Substitutions in a minibinder against a Sungbacteria protein

Our target is an aminoglycoside phosphotransferase domain-containing protein from Candidatus Sungbacteria.

Here is the target sequence: MPEQKFINWAEEQLKGNASLTKENYGDQSKVFKLHAASGNYFLKIGAGLEKERERLEWLNGKLPVPKVVGFTKIDDKDALLLSAIEGKNLAALSKEWPAEKVVDKLVKALHQFHAIDAKNCPFGNFEADKVLVHSDACLPNFIFQDDNFSGYIDLGELIIANPELDFSAAIWSLQYNLGVGYGRMFLEKYGVENVTDEMVERLRLKYEDMQKEWGL

And here is the minibinder we start from: SRLEELREAFRELLEVSRRDGLTFKRVRGMIRRMREAGMDADDAARFREIIGFPDPADAIAAFDELVARHE

Computed backbone of the complex, before any changes:
Amino acid sequence: MPEQKFINWAEEQLKGNASLTKENYGDQSKVFKLHAASGNYFLKIGAGLEKERERLEWLNGKLPVPKVVGFTKIDDKDALLLSAIEGKNLAALSKEWPAEKVVDKLVKALHQFHAIDAKNCPFGNFEADKVLVHSDACLPNFIFQDDNFSGYIDLGELIIANPELDFSAAIWSLQYNLGVGYGRMFLEKYGVENVTDEMVERLRLKYEDMQKEWGL
Amino acid sequence: SRLEELREAFRELLEVSRRDGLTFKRVRGMIRRMREAGMDADDAARFREIIGFPDPADAIAAFDELVARHE
Repeated sequence: MPEQKFINWAEEQLKGNASLTKENYGDQSKVFKLHAASGNYFLKIGAGLEKERERLEWLNGKLPVPKVVGFTKIDDKDALLLSAIEGKNLAALSKEWPAEKVVDKLVKALHQFHAIDAKNCPFGNFEADKVLVHSDACLPNFIFQDDNFSGYIDLGELIIANPELDFSAAIWSLQYNLGVGYGRMFLEKYGVENVTDEMVERLRLKYEDMQKEWGL
Repeated sequence: SRLEELREAFRELLEVSRRDGLTFKRVRGMIRRMREAGMDADDAARFREIIGFPDPADAIAAFDELVARHE
């Protein structure tokens, strides 16, 4: 449970009472779901959350992402209050949907993400062969309500980079949830030419190899 | 203790991952906690294997044993 001062701050932002459920752990933060008369929200408490606030504010009106309700610092911790994206995540849906449908939905969502005009994006240098990337394009970060795409979550590491970074996370996540073989299907449906098994495996491991280089 | 906190963090990671799915960010967060507790790159490699076990009871037992080597 978070300290009362964070709950009080969140209720001030919502101009009303809220009940908390569910504690989740992120990389450098804790996440709590808030239920209020006005709707559902997420309260994040930890470090590095100003990066997520800035990215969400830039994305507002460009892609379906959580709205920033408030941001503050309390006792040297960041507090970020977000609207909820309603629905189920794609990893949960992968247990209910045919695998090809999961791949199709993921391809469409990532195409939309990568197609955003990044010319004026402040989160990196716009260069040839670089696009806006999520940087954690795993199935849990894509939310659907029924068959309709509801939005993207967990945008704190959004950057301008080669789209292979998002292919890496997508392939890894597809294999984790659906098993072997769906990474090739994903790349082909995304429009990557001349896909080979070696290419799929190299991309699947790319993000993990970068984490090792970062000293993680 | 720091090691008992690590065991608790792993059980929570499994619970969250079964409920909401696993992401690279969650994997990275656990590895960071392991390094802060004095574990090394070989331990991180073992953790990446363990988190993929199909049976959560096997994953918990394997992670508990991994942590026990550092007591």

Every structure and every effect on binding that I describe is a computed prediction, and none has been measured.

We begin with p.Leu22Ala, made on the starting design. The binder's Leu22 sits in the loop between its first two helices and rests against the target's Trp172 and Tyr176. In silico, this substitution should lower affinity sharply. The model can no longer place the binder with confidence, so we have no new contacts to inspect. A leucine can fill the space beside two aromatic rings, and alanine's lone methyl group probably falls short. The starting design remains our template, the best design so far and the one we build on.

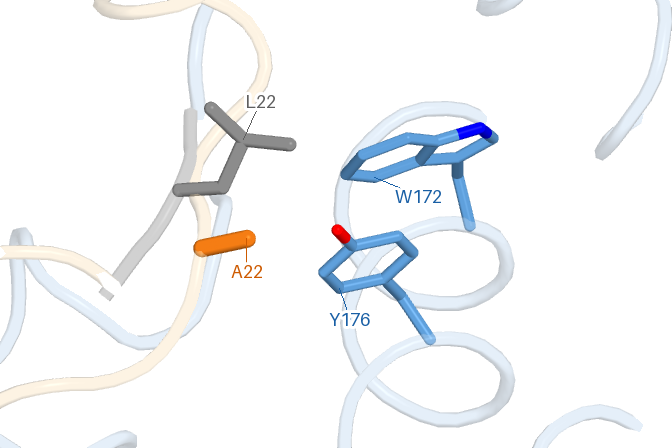
Here is p.Leu22Ala beside the target's Trp172 and Tyr176, with the old side chain in gray, the new one in orange and target residues in blue. Only one of the repeated predictions is pictured each time, with dashes for its possible hydrogen bonds; a bond that most other predictions lack is treated as absent in the text.

The second trial combines p.Arg19Asn and p.Leu22Lys. Arg19, in the binder's first helix, hydrogen-bonds to the target's Asn24 and lies near a like charge, the target's Lys22. Leu22 has the aromatic neighbors we just met. After these substitutions, the binder likely binds far more loosely, and again no reliable pose emerges. We cannot divide the blame, although a charged lysine in place of a hydrophobic contact is a reasonable suspect. The template stays.

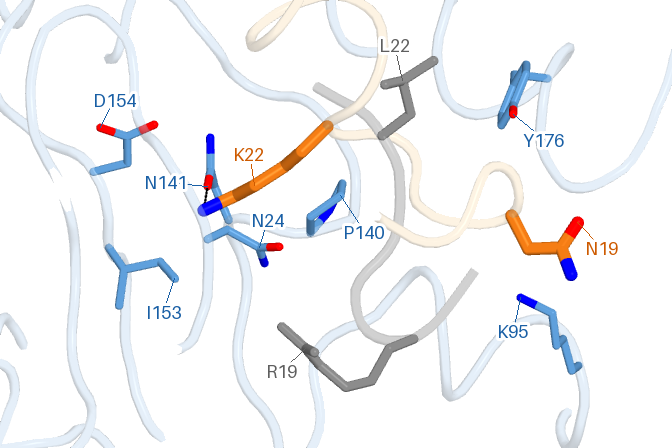
This view shows p.Arg19Asn and p.Leu22Lys, with target residues including Asn24, Lys95, Pro140 and Tyr176.

Now consider p.Phe24Arg, at the start of the binder's second helix. The phenylalanine lies among the target's Cys138, Ala169, Trp172 and Tyr207, and its backbone hydrogen-bonds to Asp136. The prediction here is that affinity goes up. Arginine keeps all those contacts and also reaches the target's Ser168, making a hydrogen bond. Its long stem can apparently stand in for the ring while its tip finds a polar partner. This design becomes the template.

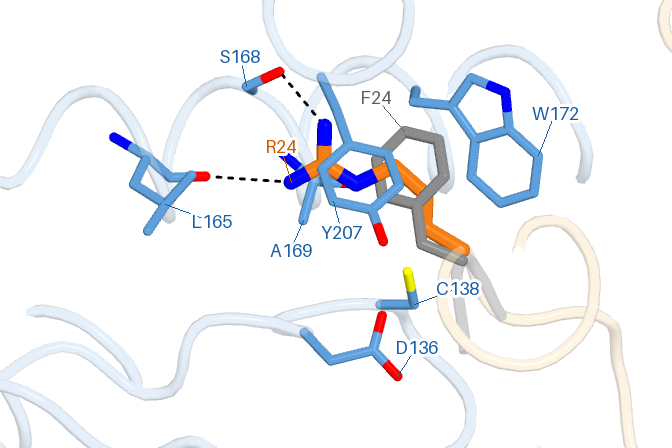
We see p.Phe24Arg among the target's Asp136, Cys138, Ser168, Trp172 and Tyr207.

The fourth trial pairs p.Thr23Pro with p.Arg24Trp. The binder's Thr23, in the loop, touches the target's Cys138 and Pro140, and Arg24 fills the site I just described. The modelled interface is much worse than the template's, with no dependable placement of the binder. Proline restricts the backbone, and tryptophan may be too broad for a site that accepts phenylalanine and arginine. Either could be responsible, and we keep neither.

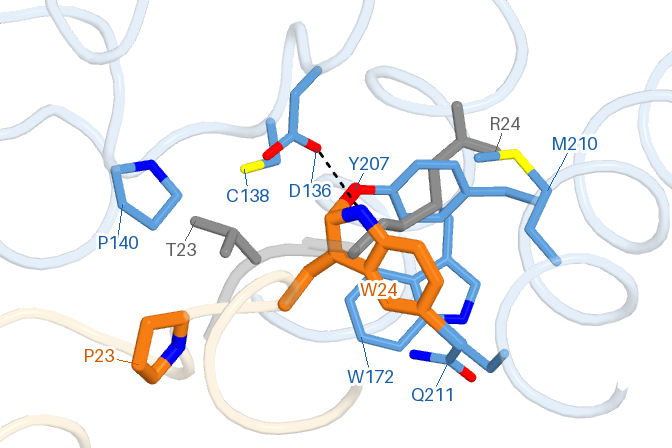
The pair p.Thr23Pro and p.Arg24Trp appears with the target's Asp136, Cys138, Pro140, Trp172 and Tyr207.

Next comes p.Thr23Asp by itself, replacing that same threonine against the target's Cys138 and Pro140. In silico, it should weaken binding considerably. The aspartate still touches Cys138, but it leaves Pro140 and sits near two target carboxylates, Asp136 and Asp154. The binder's Arg24 gives up Cys138 and Ser168 for new contacts at Ser135 and Asp136. The binder's Ser17 gains a hydrogen bond to Tyr176, while its Arg19 loses one to the backbone of Glu23. In this template, the rearrangement and the like charges may together cost more than the gains repay. We keep the threonine.

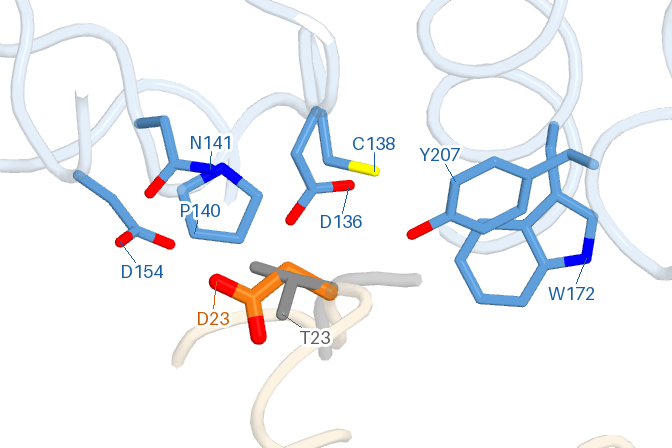
Here p.Thr23Asp is drawn with the target's Asp136, Cys138, Pro140 and Asp154.

With p.Ala41Glu we move to the binder's third helix, where the alanine lies against the target's Trp214. After this substitution, the binder likely holds on far less well, and its position becomes uncertain. Perhaps a larger, charged side chain cannot be accommodated so close to the tryptophan ring. The template is unchanged.

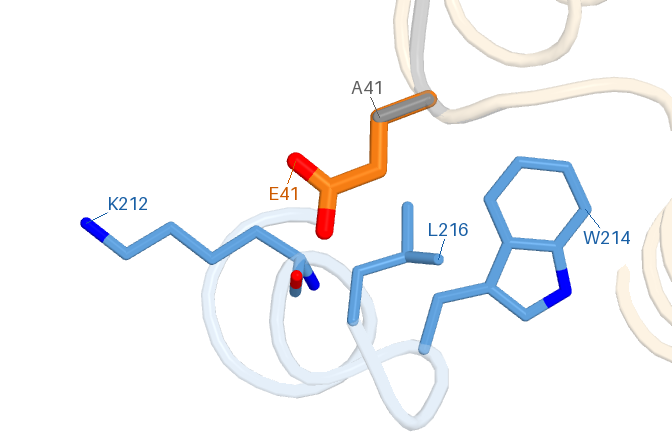
The p.Ala41Glu variant is laid onto the template's pose, near the target's Lys212, Trp214 and Leu216.

The seventh trial brings together p.Arg32Ile and p.Arg48Lys. Arg32, in the binder's second helix, forms a salt bridge with the target's Asp27 and hydrogen-bonds to its backbone. Arg48, in the third helix, lies along the target's Glu208, forms a salt bridge with it and hydrogen-bonds to Gln211. Predicted affinity goes steeply down, and the model settles on no trustworthy pose. Isoleucine cannot make a salt bridge, and lysine keeps the charge but has less reach and fewer hydrogen-bond donors. We cannot tell which matters more, and both arginines stay.

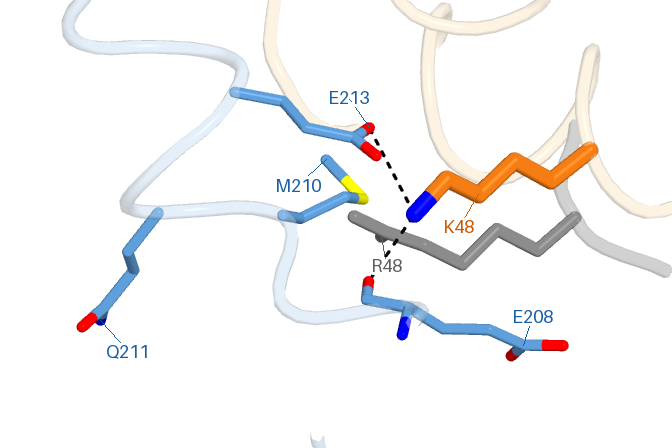
This close-up shows p.Arg48Lys with the target's Glu208, Met210, Gln211 and Glu213.

We return to p.Leu22Ala, now in the template carrying Arg24, where the leucine still meets the target's Trp172 and Tyr176. The interface is predicted to be far poorer than the template's, once more without a credible pose. Seeing this in two backgrounds strengthens the inference that the leucine anchors the loop, and it stays in place.

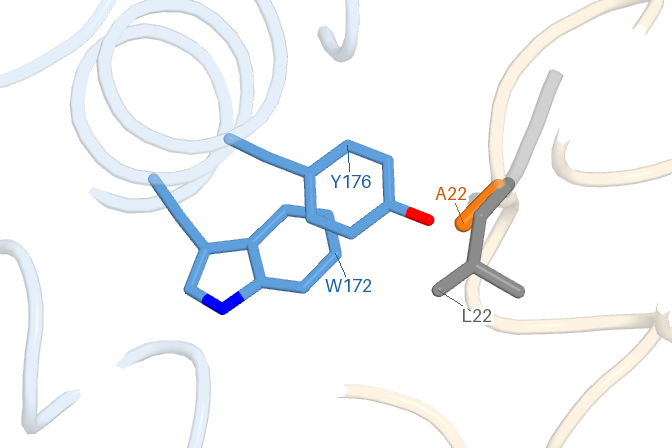
Again we see p.Leu22Ala next to the target's Trp172 and Tyr176.

The ninth trial makes two substitutions, p.Ile31Leu and p.Gly52Phe. Ile31, in the binder's second helix, contacts the target's Trp214, and Gly52, in the third, only grazes Tyr176. In silico, the pair should raise affinity. The pose shifts, Leu31 now meets Leu216, and Phe52 lies against Trp172, Gln175 and Tyr176. The binder's Ser17 also touches and hydrogen-bonds to Tyr176, and the backbone of Arg24 bonds to Tyr207. In exchange, Arg24 lets go of Cys138 and Ser168, and Arg19 loses its bond to the Glu23 backbone. A ring covering an aromatic surface that glycine left open is an attractive explanation, but neither substitution is tested alone. Both go into the new template.

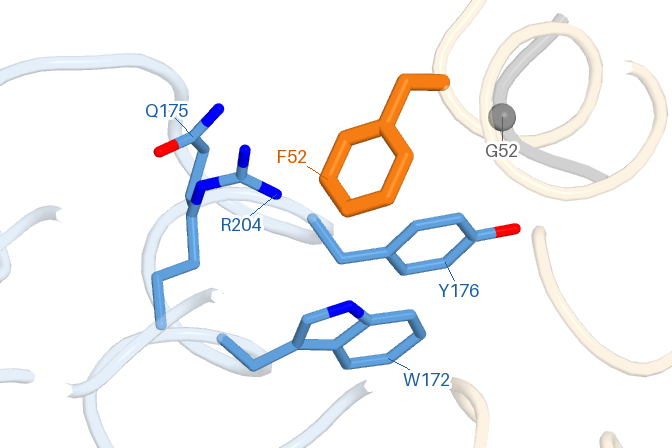
Here is p.Gly52Phe with the target's Trp172, Gln175, Tyr176 and Arg204.

Now we try p.Arg48Leu. In this template, the binder's Arg48 rests on the target's Glu208 and hydrogen-bonds to Gln211 and the backbone of Leu216. After the substitution, binding is likely to be much looser. Leucine makes none of those contacts and just brushes Tyr207. Among other adjustments, the binder's Val27 trades Gln211 for Trp172 and Met210, and Arg24 also loses touch with Gln211. The position seems to need a long side chain with several hydrogen-bond donors, which would also fit the earlier pair containing lysine. We retain Arg48.

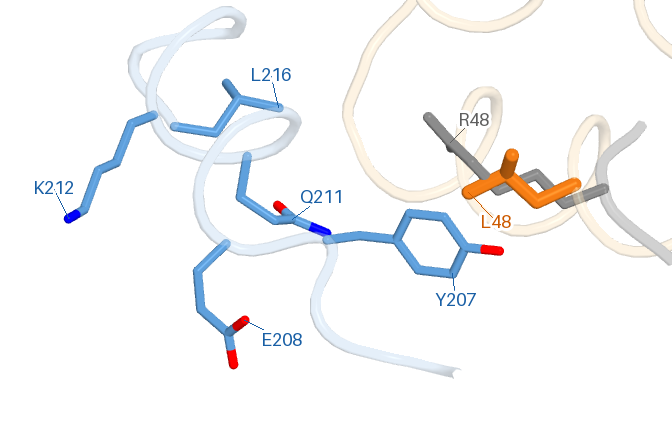
We see p.Arg48Leu with the target's Tyr207, Glu208, Gln211 and Leu216.

The eleventh trial is p.Met39Lys, in the loop between the binder's second and third helices. The methionine makes only glancing contact with the target's Leu216. The computed affinity falls a long way. Lysine is just as marginal, skimming Trp214, but elsewhere the binder's Leu31 loses Leu216, Arg32 loses Trp214, and Ser17 loses its hydrogen bond to Tyr176. The contacts at position 39 itself do not explain this; methionine may help hold the binder's helices in position. The template stands.

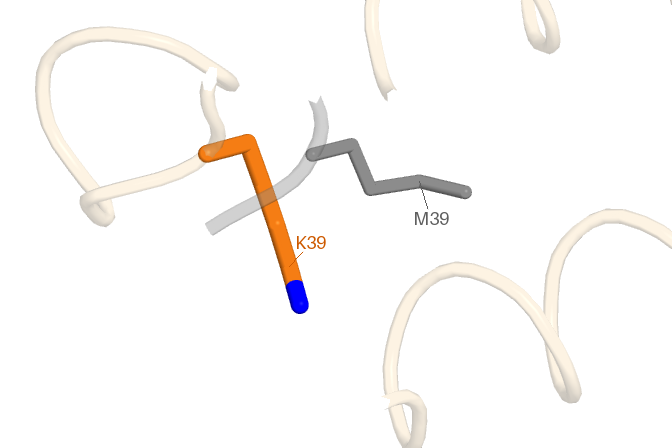
This is p.Met39Lys, with no target residue close enough to be drawn.

Back in the first loop, we have p.Thr23Tyr. The binder's threonine now touches only the target's Pro140. The modelled interface comes out far below the template's, and the binder finds no convincing position. A large ring may simply not fit at this spot, so we leave the template as it is.

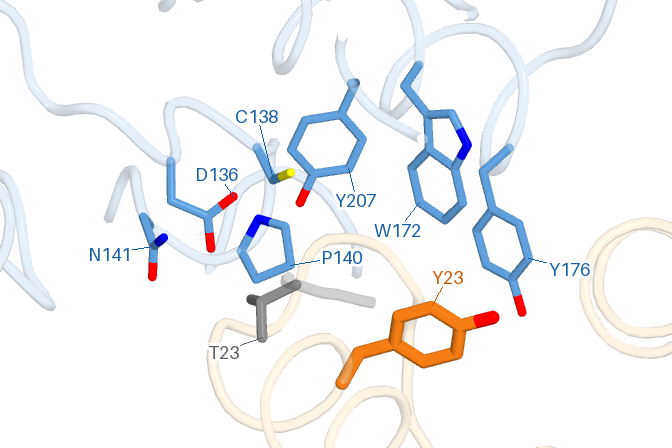
The p.Thr23Tyr variant is laid onto the template's pose, beside the target's Asp136, Cys138, Pro140 and Asn141.

The thirteenth trial revisits p.Thr23Asp, this time with Leu31 and Phe52 present and the threonine touching the target's Pro140. In silico, the substitution should strengthen binding. Aspartate contacts Cys138 and lies near Asp136 and Asp154, just as it did when the prediction was so unfavorable. Its own contacts therefore do not explain the reversal. One possibility is that this template has already lost the Arg19 and Arg24 contacts that aspartate disturbed before, so that price is not paid again. We carry Asp23 forward in the new template.

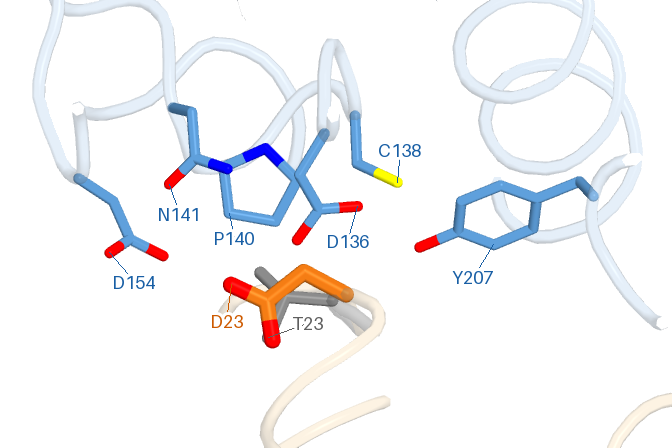
Here p.Thr23Asp appears with the target's Asp136, Cys138, Pro140, Asp154 and Tyr207.

We turn to p.Arg26Val, in the binder's second helix. The arginine lies against the target's Tyr25 and hydrogen-bonds to its backbone. After this substitution, the binder likely binds much less tightly, and no pose can be assigned with confidence. Valine is short, lacks a side-chain donor and is a mediocre helix former, any of which could contribute. Arg26 remains.

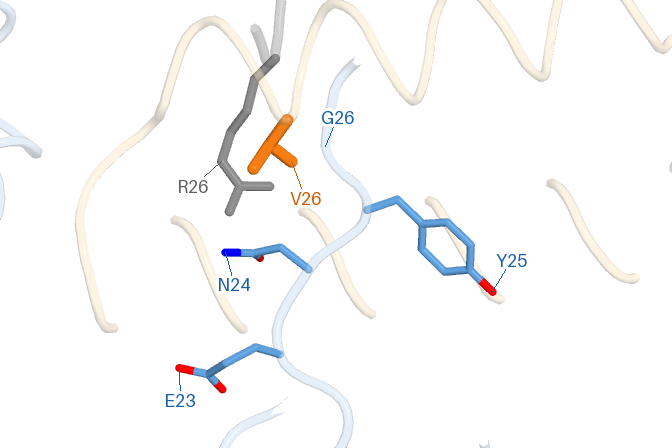
This view shows p.Arg26Val by the target's Glu23, Asn24, Tyr25 and Gly26.

Then comes p.Arg26Leu, replacing the same arginine and its two contacts with the target's Tyr25. Predicted affinity drops heavily, and the placement is again unreliable. Leucine is comfortable in a helix, so the two results together suggest that arginine's reach and hydrogen bond are what count. The template is kept.

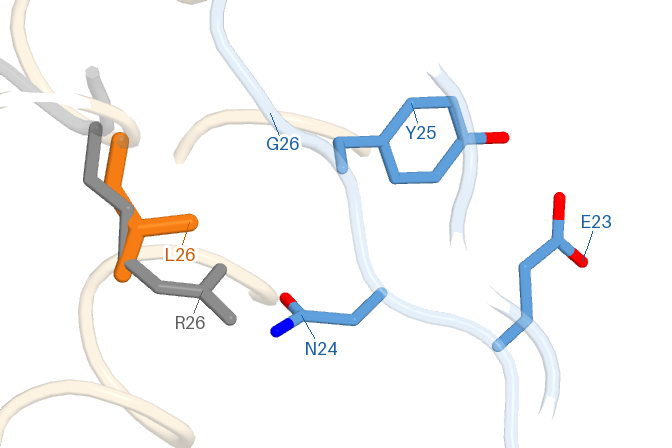
We see p.Arg26Leu by the target's Glu23, Asn24, Tyr25 and Gly26.

The best design overall thus comes from the thirteenth trial and carries p.Thr23Asp, p.Phe24Arg, p.Ile31Leu and p.Gly52Phe. It is predicted to bind far better than the starting design, with a confidently modelled interface.

Here is its sequence: SRLEELREAFRELLEVSRRDGLDRKRVRGMLRRMREAGMDADDAARFREIIFFPDPADAIAAFDELVARHE

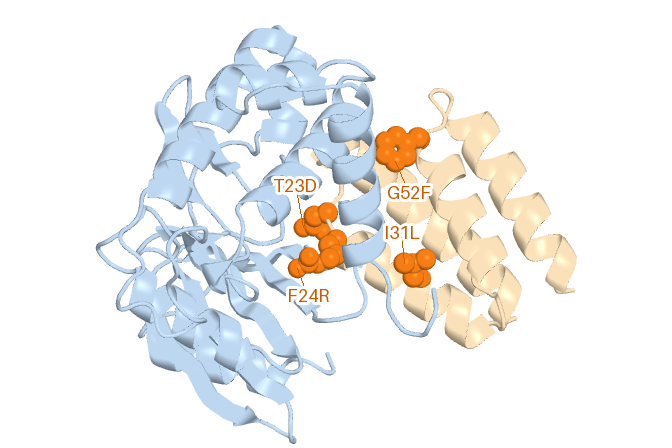
The whole final complex shows the target in pale blue and the binder in pale orange, with side chains that differ from the start as orange spheres.

So what does this target want? The predictions favor hydrophobic cover for its Trp172 and Tyr176, supplied by the binder's Leu22 along with Ile51 and Phe52. They favor Leu31 against the target's Leu216, though its benefit is seen only together with Phe52. They also favor long side chains that can both pack and hydrogen-bond: the binder's Arg24 by the target's Ser135, Asp136 and Tyr207, Arg26 at Tyr25, and Arg48 at Glu208, Gln211 and Leu216.

The predictions argue against shrinking the binder's Leu22, putting aliphatic residues in place of Arg26 or Arg48, and introducing lysine at 39 or glutamate at 41. At position 23 they disfavor tyrosine, and they favor aspartate only in the design that already has Leu31 and Phe52, so that position has to be judged together with the pose around it.